Side-chain swaps in a nanobody against Sm D3

A methionine set among hydrophobic residues, between a short helix and an exposed strand, marks the site on small nuclear ribonucleoprotein Sm D3 from Peronosporaceae. The binder is a nanobody (VHH). All structures and changes in binding described here are computed, and none has been checked by measurement.

Target: VGIPTILLHDGEGTIVSIEMKTGETYRGLLDETEDNMNCVMRDAVRTDMNGNTTQVEQVYLRGSQILFIVFPD

Starting nanobody: QVQLQESGGGLVQPGGSLRLSCIASGRTSTIDAMGWFRQVPGKERTFVSGIIWDTGIEYYVNSVKGRFTISRDRAKNTVYLQMNSLKPEDTAVYYCAADDGPRDVDYWGQGTQVTVSS

Here is the predicted structure of the unmutated complex.
């Protein structure tokens, strides 16, 4: 049982923030995770680099494009 | 098979900074993640921050995001935790951890004390 695997799977069903290498941030429900760090988020708010927000019902994020993930305590 | 050696703990005033280091040695080729946990006496160890070795994806808990930064030096098999804007509630023993996914084993360091007190 590894650090990243436990955190990613244990985070399913919680509200997390994910920052992408391209600069946008998604905050929403972490619905599904894959061992290669790909994620599905639901009911997310996308914030671009200028601070503009967009509601996103579902988004698939590729692990290779993720910069960091912030979990609730 | 893998040994983790922490350093950098100490006593610091609130608002101060510390940098923790953890060097992995031994059979490290299958380590796929490293990170930091902390423990206050009487409580379970809790996750602080981690990093995926190959991709560099960083993980943080909300209470430290923006104040702590994890990084790694792959050539030195070393992970760092830069701790800024330290608060008394950050006081704990900080443990380095490494995940060896292929061997289904976790490794732990001996811990380094961080004390934030006026």
């Amino acid at each position: 049982v590894g650090i990243p695997t436990i955190l990613l799977h244990d985070g399913e069903g919680t509200i997390v923030s994910i920052e992408m290498k391209t600069g946008e941030t998604y905050r929403g429900l972490l619905d599904e995770t894959e061992d290669n760090m790909n994620c599905v988020m639901r009911d997310a708010v996308r914030t671009d680099m200028n601070g503009n927000t967009t509601q996103v019902e579902q988004v698939y994020l590729r692990g290779s494009q993720i910069l960091f993930i912030v979990f609730p305590d | 098979q893998v040994q983790l050696q922490e350093s950098g703990g100490g006593l610091v005033q609130p608002g101060g900074s510390l940098r923790l280091s953890c060097i992995a040695s031994g059979r490290t080729s299958t380590i796929d993640a490293m990170g930091w946990f902390r423990q206050v006496p009487g409580k379970e160890r809790t996750f602080v921050s981690g990093i995926i070795w190959d991709t560099g994806i960083e993980y943080y808990v909300n209470s430290v995001k923006g104040r702590f930064t994890i990084s790694r030096d792959r050539a030195k098999n070393t992970v760092y935790l830069q701790m800024n804007s330290l608060k008394p509630e950050d006081t704990a023993v900080y443990y380095c951890a490494a995940d060896d996914g292929p061997r289904d084993v976790d490794y732990w360091g001996q811990g380094t004390q961080v004390t934030v007190s006026s």

Numbering runs sequentially along each chain and follows no antibody scheme. The methionine is target M37, the helix carries P4 and L7, and the strand runs from L67 to F71. At the start, binder E58, Y60 and N62 pair with that strand through backbone hydrogen bonds, while binder I52, I57 and Y59 gather around M37. Each variant is built on the running best, initially this starting design.

1. Status of E58→M: predicted affinity improves over the running best. This CDR2 residue keeps its backbone hydrogen bonds to target L67 and I69, and the methionine adds side-chain contact with L67 and F68. A flexible, nonpolar chain probably suits that greasy surface better than a carboxylate does. M58 is carried forward.

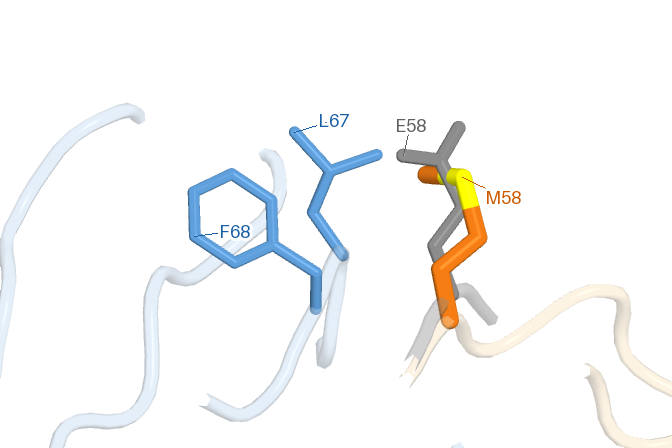
E58→M beside target L67 and F68, with the old side chain in gray, the new one in orange and target residues in blue. Throughout, dashed lines are the polar contacts of just the one model drawn; some don't hold up in repeat predictions, and the text doesn't count them.

2. In silico, A33→F + I57→Y should sharply lower affinity for the target. In the running best, A33 of CDR1 has no stable contact, while I57 of CDR2 rests against target M37 and I66. The variant cannot be placed reliably on the target. Either ring could crowd the interface, but the two are not tested separately. Both are dropped.

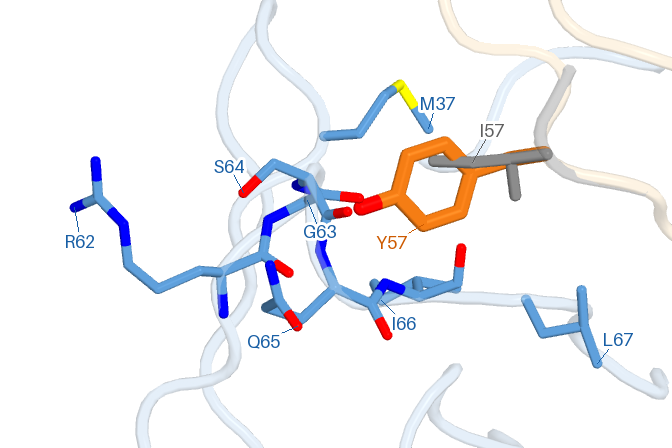
I57→Y, laid onto the earlier pose, near target M37, G63, I66 and L67.

3. The I57→L variant, modelled with the target, is seemingly no different as a binder. Leucine keeps target I66 and trades M37 for I69, while binder Y59 picks up target P4. An aliphatic side chain of the same size appears to serve equally well. I57 stays.

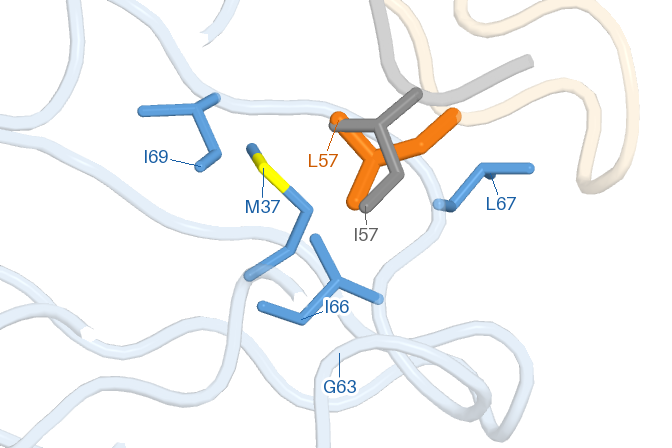
I57→L among target M37, I66, L67 and I69.

4. Flagging A97→M: predicted binding is probably indistinguishable from the running best. The alanine, at the base of CDR3, makes no lasting contact, whereas methionine reaches target I3 on the helix. The pairing is chemically reasonable but brings no evident benefit, and it is not kept.

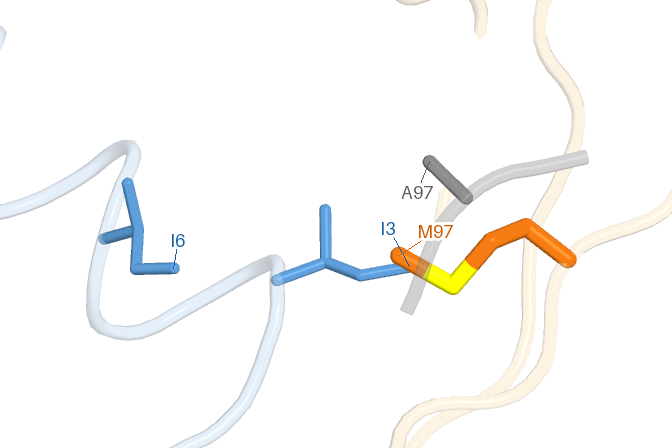
A97→M near target I3 and I6.

5. Status of G101→S: predicted affinity holds at the level of the running best. The CDR3 glycine has no regular partner, and serine only grazes target G2, probably too lightly to matter. G101 stays.

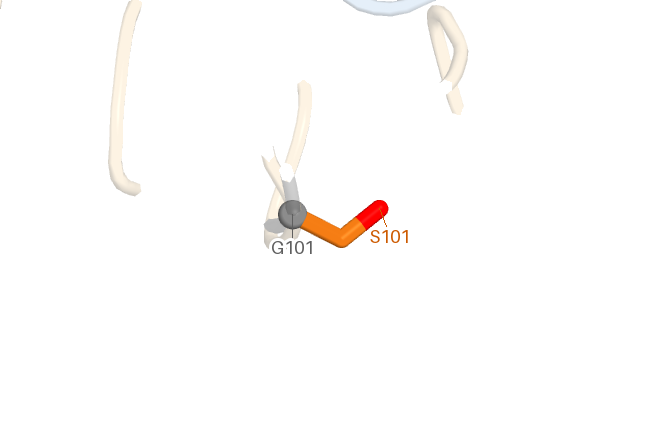
G101→S, with the old binder laid onto the new pose and no target residue close enough to draw.

6. In silico, M34→Y should not alter affinity for the target. The CDR1 methionine has no stable contact, and even the larger tyrosine just brushes target I3. This position usually faces the nanobody core, which may limit what it can offer. The swap is set aside.

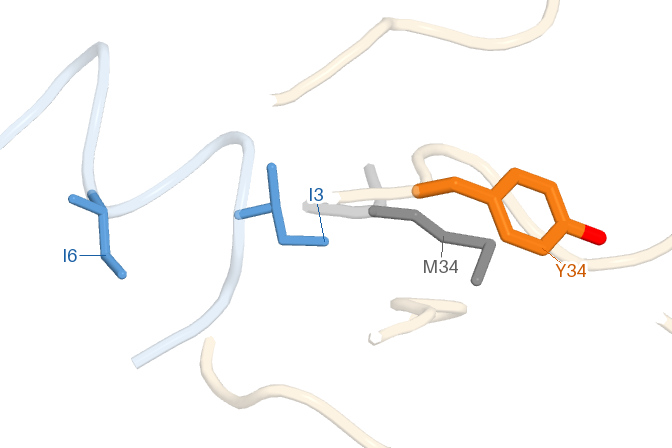
M34→Y near target I3 and I6.

7. The M58→D variant, modelled with the target, is seemingly a far weaker binder. Methionine pairs with the target strand and lies against L67 and F68, but with aspartate no credible complex emerges. Charge alone is an unlikely cause, since the starting glutamate holds the strand pairing. Aspartate is a poorer strand former and keeps its charge closer to the backbone, which may upset that pairing. M58 stays.

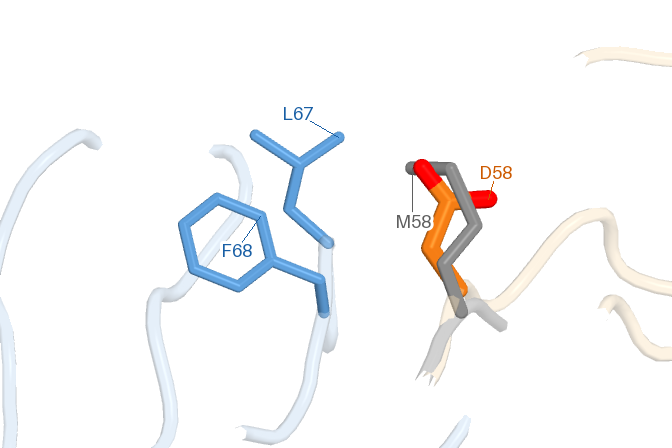
M58→D beside target L67 and F68.

8. Flagging I52→L + D106→L: predicted binding is probably on a par with the running best. Binder I52, in CDR2, has had no consistent contact since M58 came in, while leucine meets target P4 and M37 in a shifted pose. Position 106, in CDR3, finds no steady partner as either residue. The added hydrophobic contact yields no net gain, so neither swap is kept.

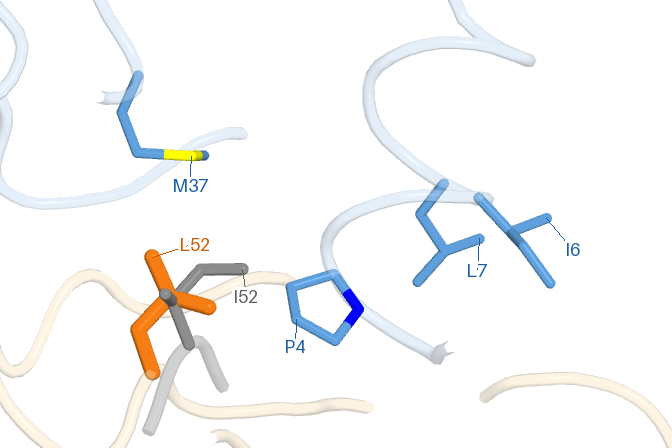
I52→L among target P4, I6, L7 and M37.

9. Status of I51→P + G56→V: predicted affinity falls far below the running best. Binder I51 has no stable target contact and G56 only skims target L67, yet the variant loses any dependable pose. Proline removes a backbone hydrogen-bond donor, and valine restricts a turn that glycine leaves free, so either might distort CDR2. Both are dropped.

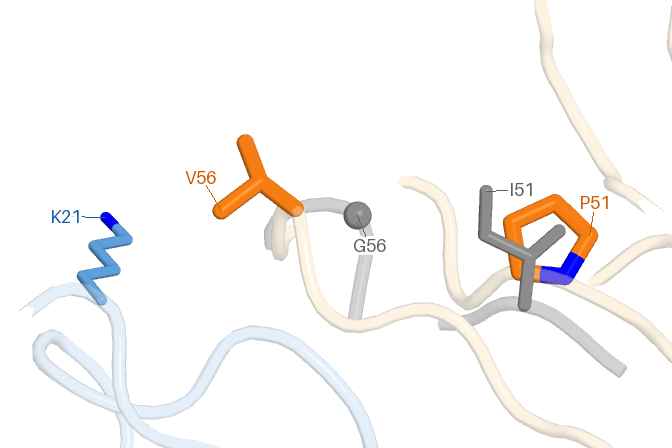
I51→P + G56→V, with target K21 nearby.

10. In silico, P102→V should leave affinity for the target about where it is. The CDR3 proline has no lasting contact, and valine makes only glancing contact with target T5. The rigid ring seems dispensable here, but nothing is gained and P102 stays.

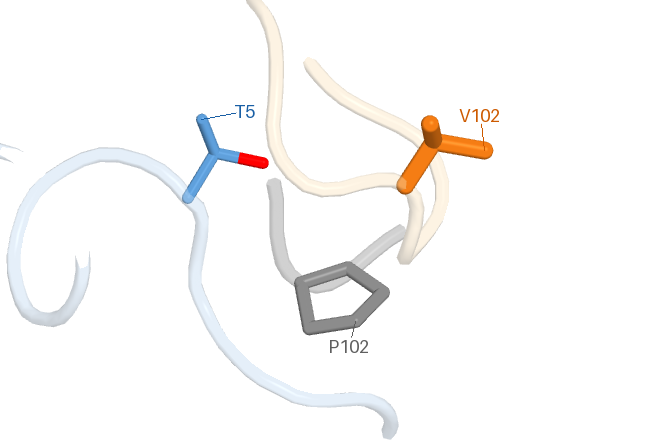
P102→V near target T5, with the old binder laid onto the new pose.

11. The A33→D + G101→A variant, modelled with the target, seemingly binds as well as the running best. Neither original residue has a steady partner. The aspartate lightly touches target I3, P4 and T5, the alanine remains without contact, and binder Y59 loses target L7. A charge seems tolerable at this edge of the helix. Neither swap is kept.

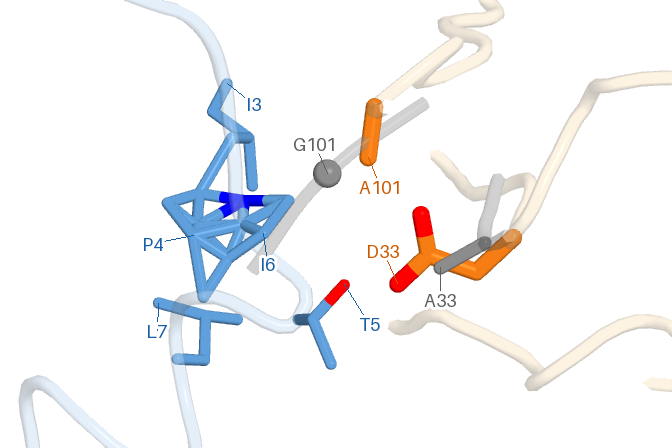
A33→D + G101→A, with the target stretch from I3 to L7.

12. Flagging G101→N: predicted binding is probably the same as for the running best. Like glycine, asparagine has no stable contact. Elsewhere, binder Y59 gains target P4, and binder D99 and V105 gain target I3, without changing the outcome. Position 101 appears indifferent among these small residues, and G101 stays.

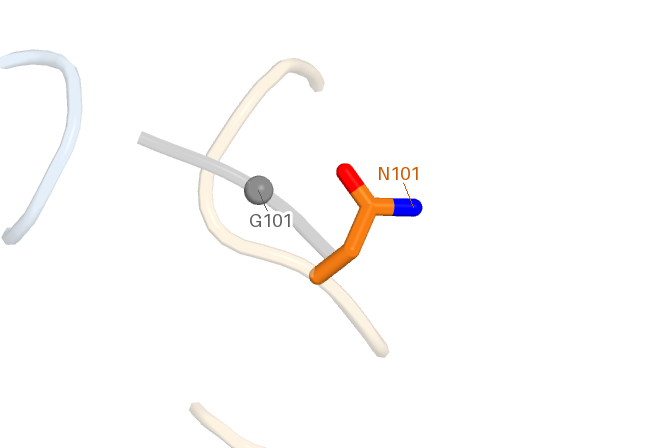
G101→N, with no target residue close enough to draw.

13. Status of I52→R + M58→D: predicted affinity drops steeply from the running best. Binder I52 has no firm contact to lose, but M58 lies on target L67 and F68, and the variant finds no trustworthy pose. M58→D alone does the same in variant 7, so little can be learned about arginine except that it offers no rescue. Both are discarded.

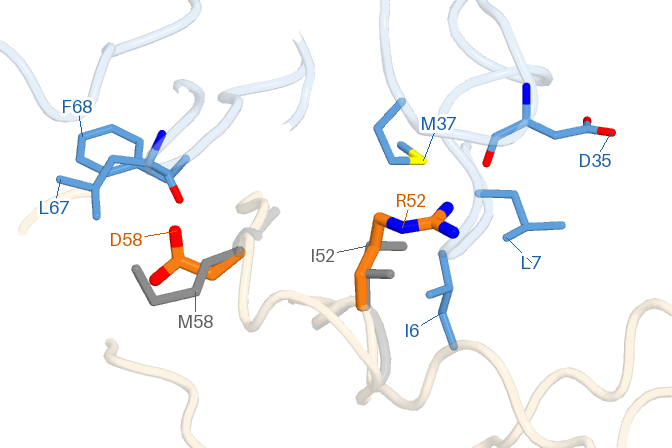
I52→R + M58→D, laid onto the earlier pose, near target L7, D35, M37, L67 and F68.

14. In silico, T55→S + D106→I should raise affinity for the target. Position 55, in CDR2, has no steady contact before or after. Isoleucine at 106 settles against target T5 and I6, where aspartate had no partner. Binder D32 also gains target P4, binder I52 gains L7, and binder D99 hydrogen-bonds to the backbone of T5. Better seating on the helix is a plausible cause, but neither swap is isolated, and leucine at 106 makes no such contact in variant 8. Both are carried forward.

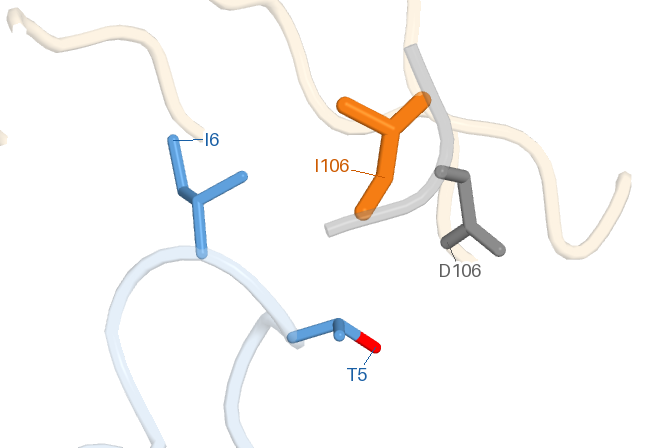
D106→I beside target T5 and I6.

15. The I52→S variant, modelled with the target, is seemingly a stronger binder. Isoleucine by now leans on target L7 and M37, whereas serine only brushes P4. Binder D32 loses target P4, and binder A33 and F37 lose I6. In exchange, binder D99 lies against target G2 and I3 and hydrogen-bonds to the I3 backbone. The smaller side chain may let CDR3 sit better on the target's N-terminal end, though the contacts do not fully explain the gain. S52 is carried forward.

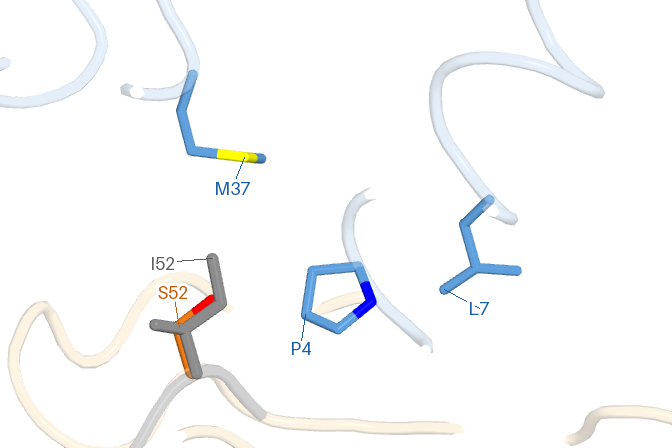
I52→S near target P4, L7 and M37.

16. Flagging I57→N: predicted binding is probably far looser than for the running best. Isoleucine covers target M37 and I66, and with asparagine the complex has no reliable pose. Since similarly sized leucine is tolerated, the likely problem is a polar amide in a hydrophobic hollow. I57 stays.

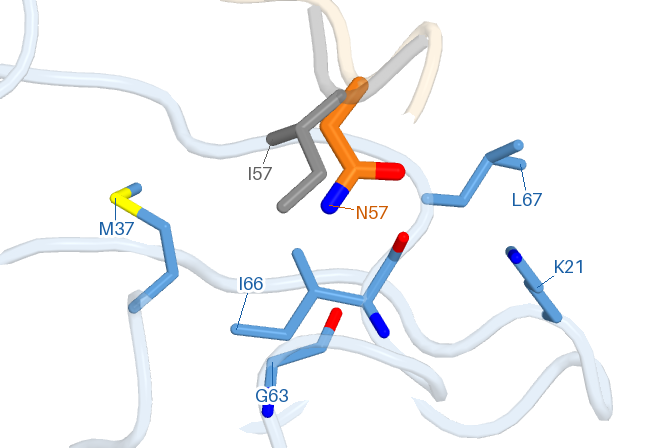
I57→N, laid onto the earlier pose, near target M37, G63, I66 and L67.

17. Status of A33→L + D99→S: predicted affinity is retained from the running best. Leucine touches target P4, as alanine now does. Serine gives up the aspartate's contacts with target G2 and I3, including the hydrogen bond, and only skims P4. Binder D32 gains G2, and binder I106 moves from target I3 to I6. The D99 bond thus seems replaceable, at least in this pairing. Neither swap is kept.

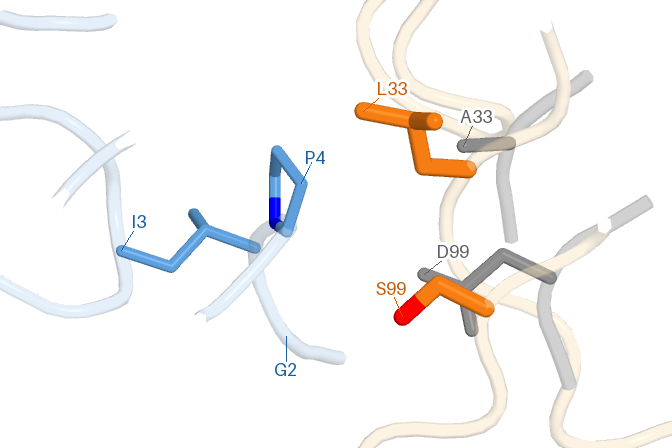
A33→L + D99→S beside target G2, I3 and P4.

The overall best is variant 15, which carries I52→S + T55→S + E58→M + D106→I. It is predicted to bind far better than the start, with a confidently modelled interface.

Final nanobody: QVQLQESGGGLVQPGGSLRLSCIASGRTSTIDAMGWFRQVPGKERTFVSGISWDSGIMYYVNSVKGRFTISRDRAKNTVYLQMNSLKPEDTAVYYCAADDGPRDVIYWGQGTQVTVSS

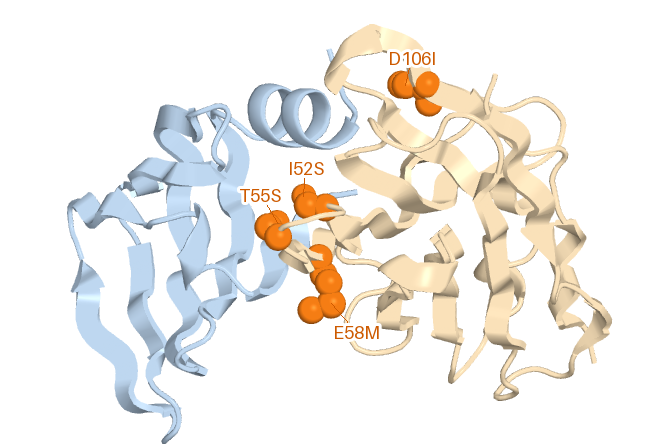
The final complex, with the target in pale blue, the binder in pale orange and the side chains that differ from the start as orange spheres.

The predictions favor a binder that pairs its backbone with the target strand and covers the hydrophobic surface on either side. Binder positions 58, 60 and 62 supply the pairing with target L67, I69 and F71. Position 58 does best as methionine, lying on L67 and F68, and position 57 wants an aliphatic residue, isoleucine or leucine, against I66. Binder Y59 bridges the helix, M37 and the strand, with F47 on target L7, K65 on F68 and V70, and S63 hydrogen-bonded to D73, though none of these four is tested by a swap.

Toward the helix, the predictions favor a small serine at binder position 52, and isoleucine at 106 in company with S55. Positions 33, 99, 101 and 102 tolerate some change, and extra contact with the helix does not by itself improve predicted binding. They argue against aspartate at 58, asparagine at 57, and the pairs A33→F + I57→Y and I51→P + G56→V, all of which alter the CDR2 segment that meets the target strand.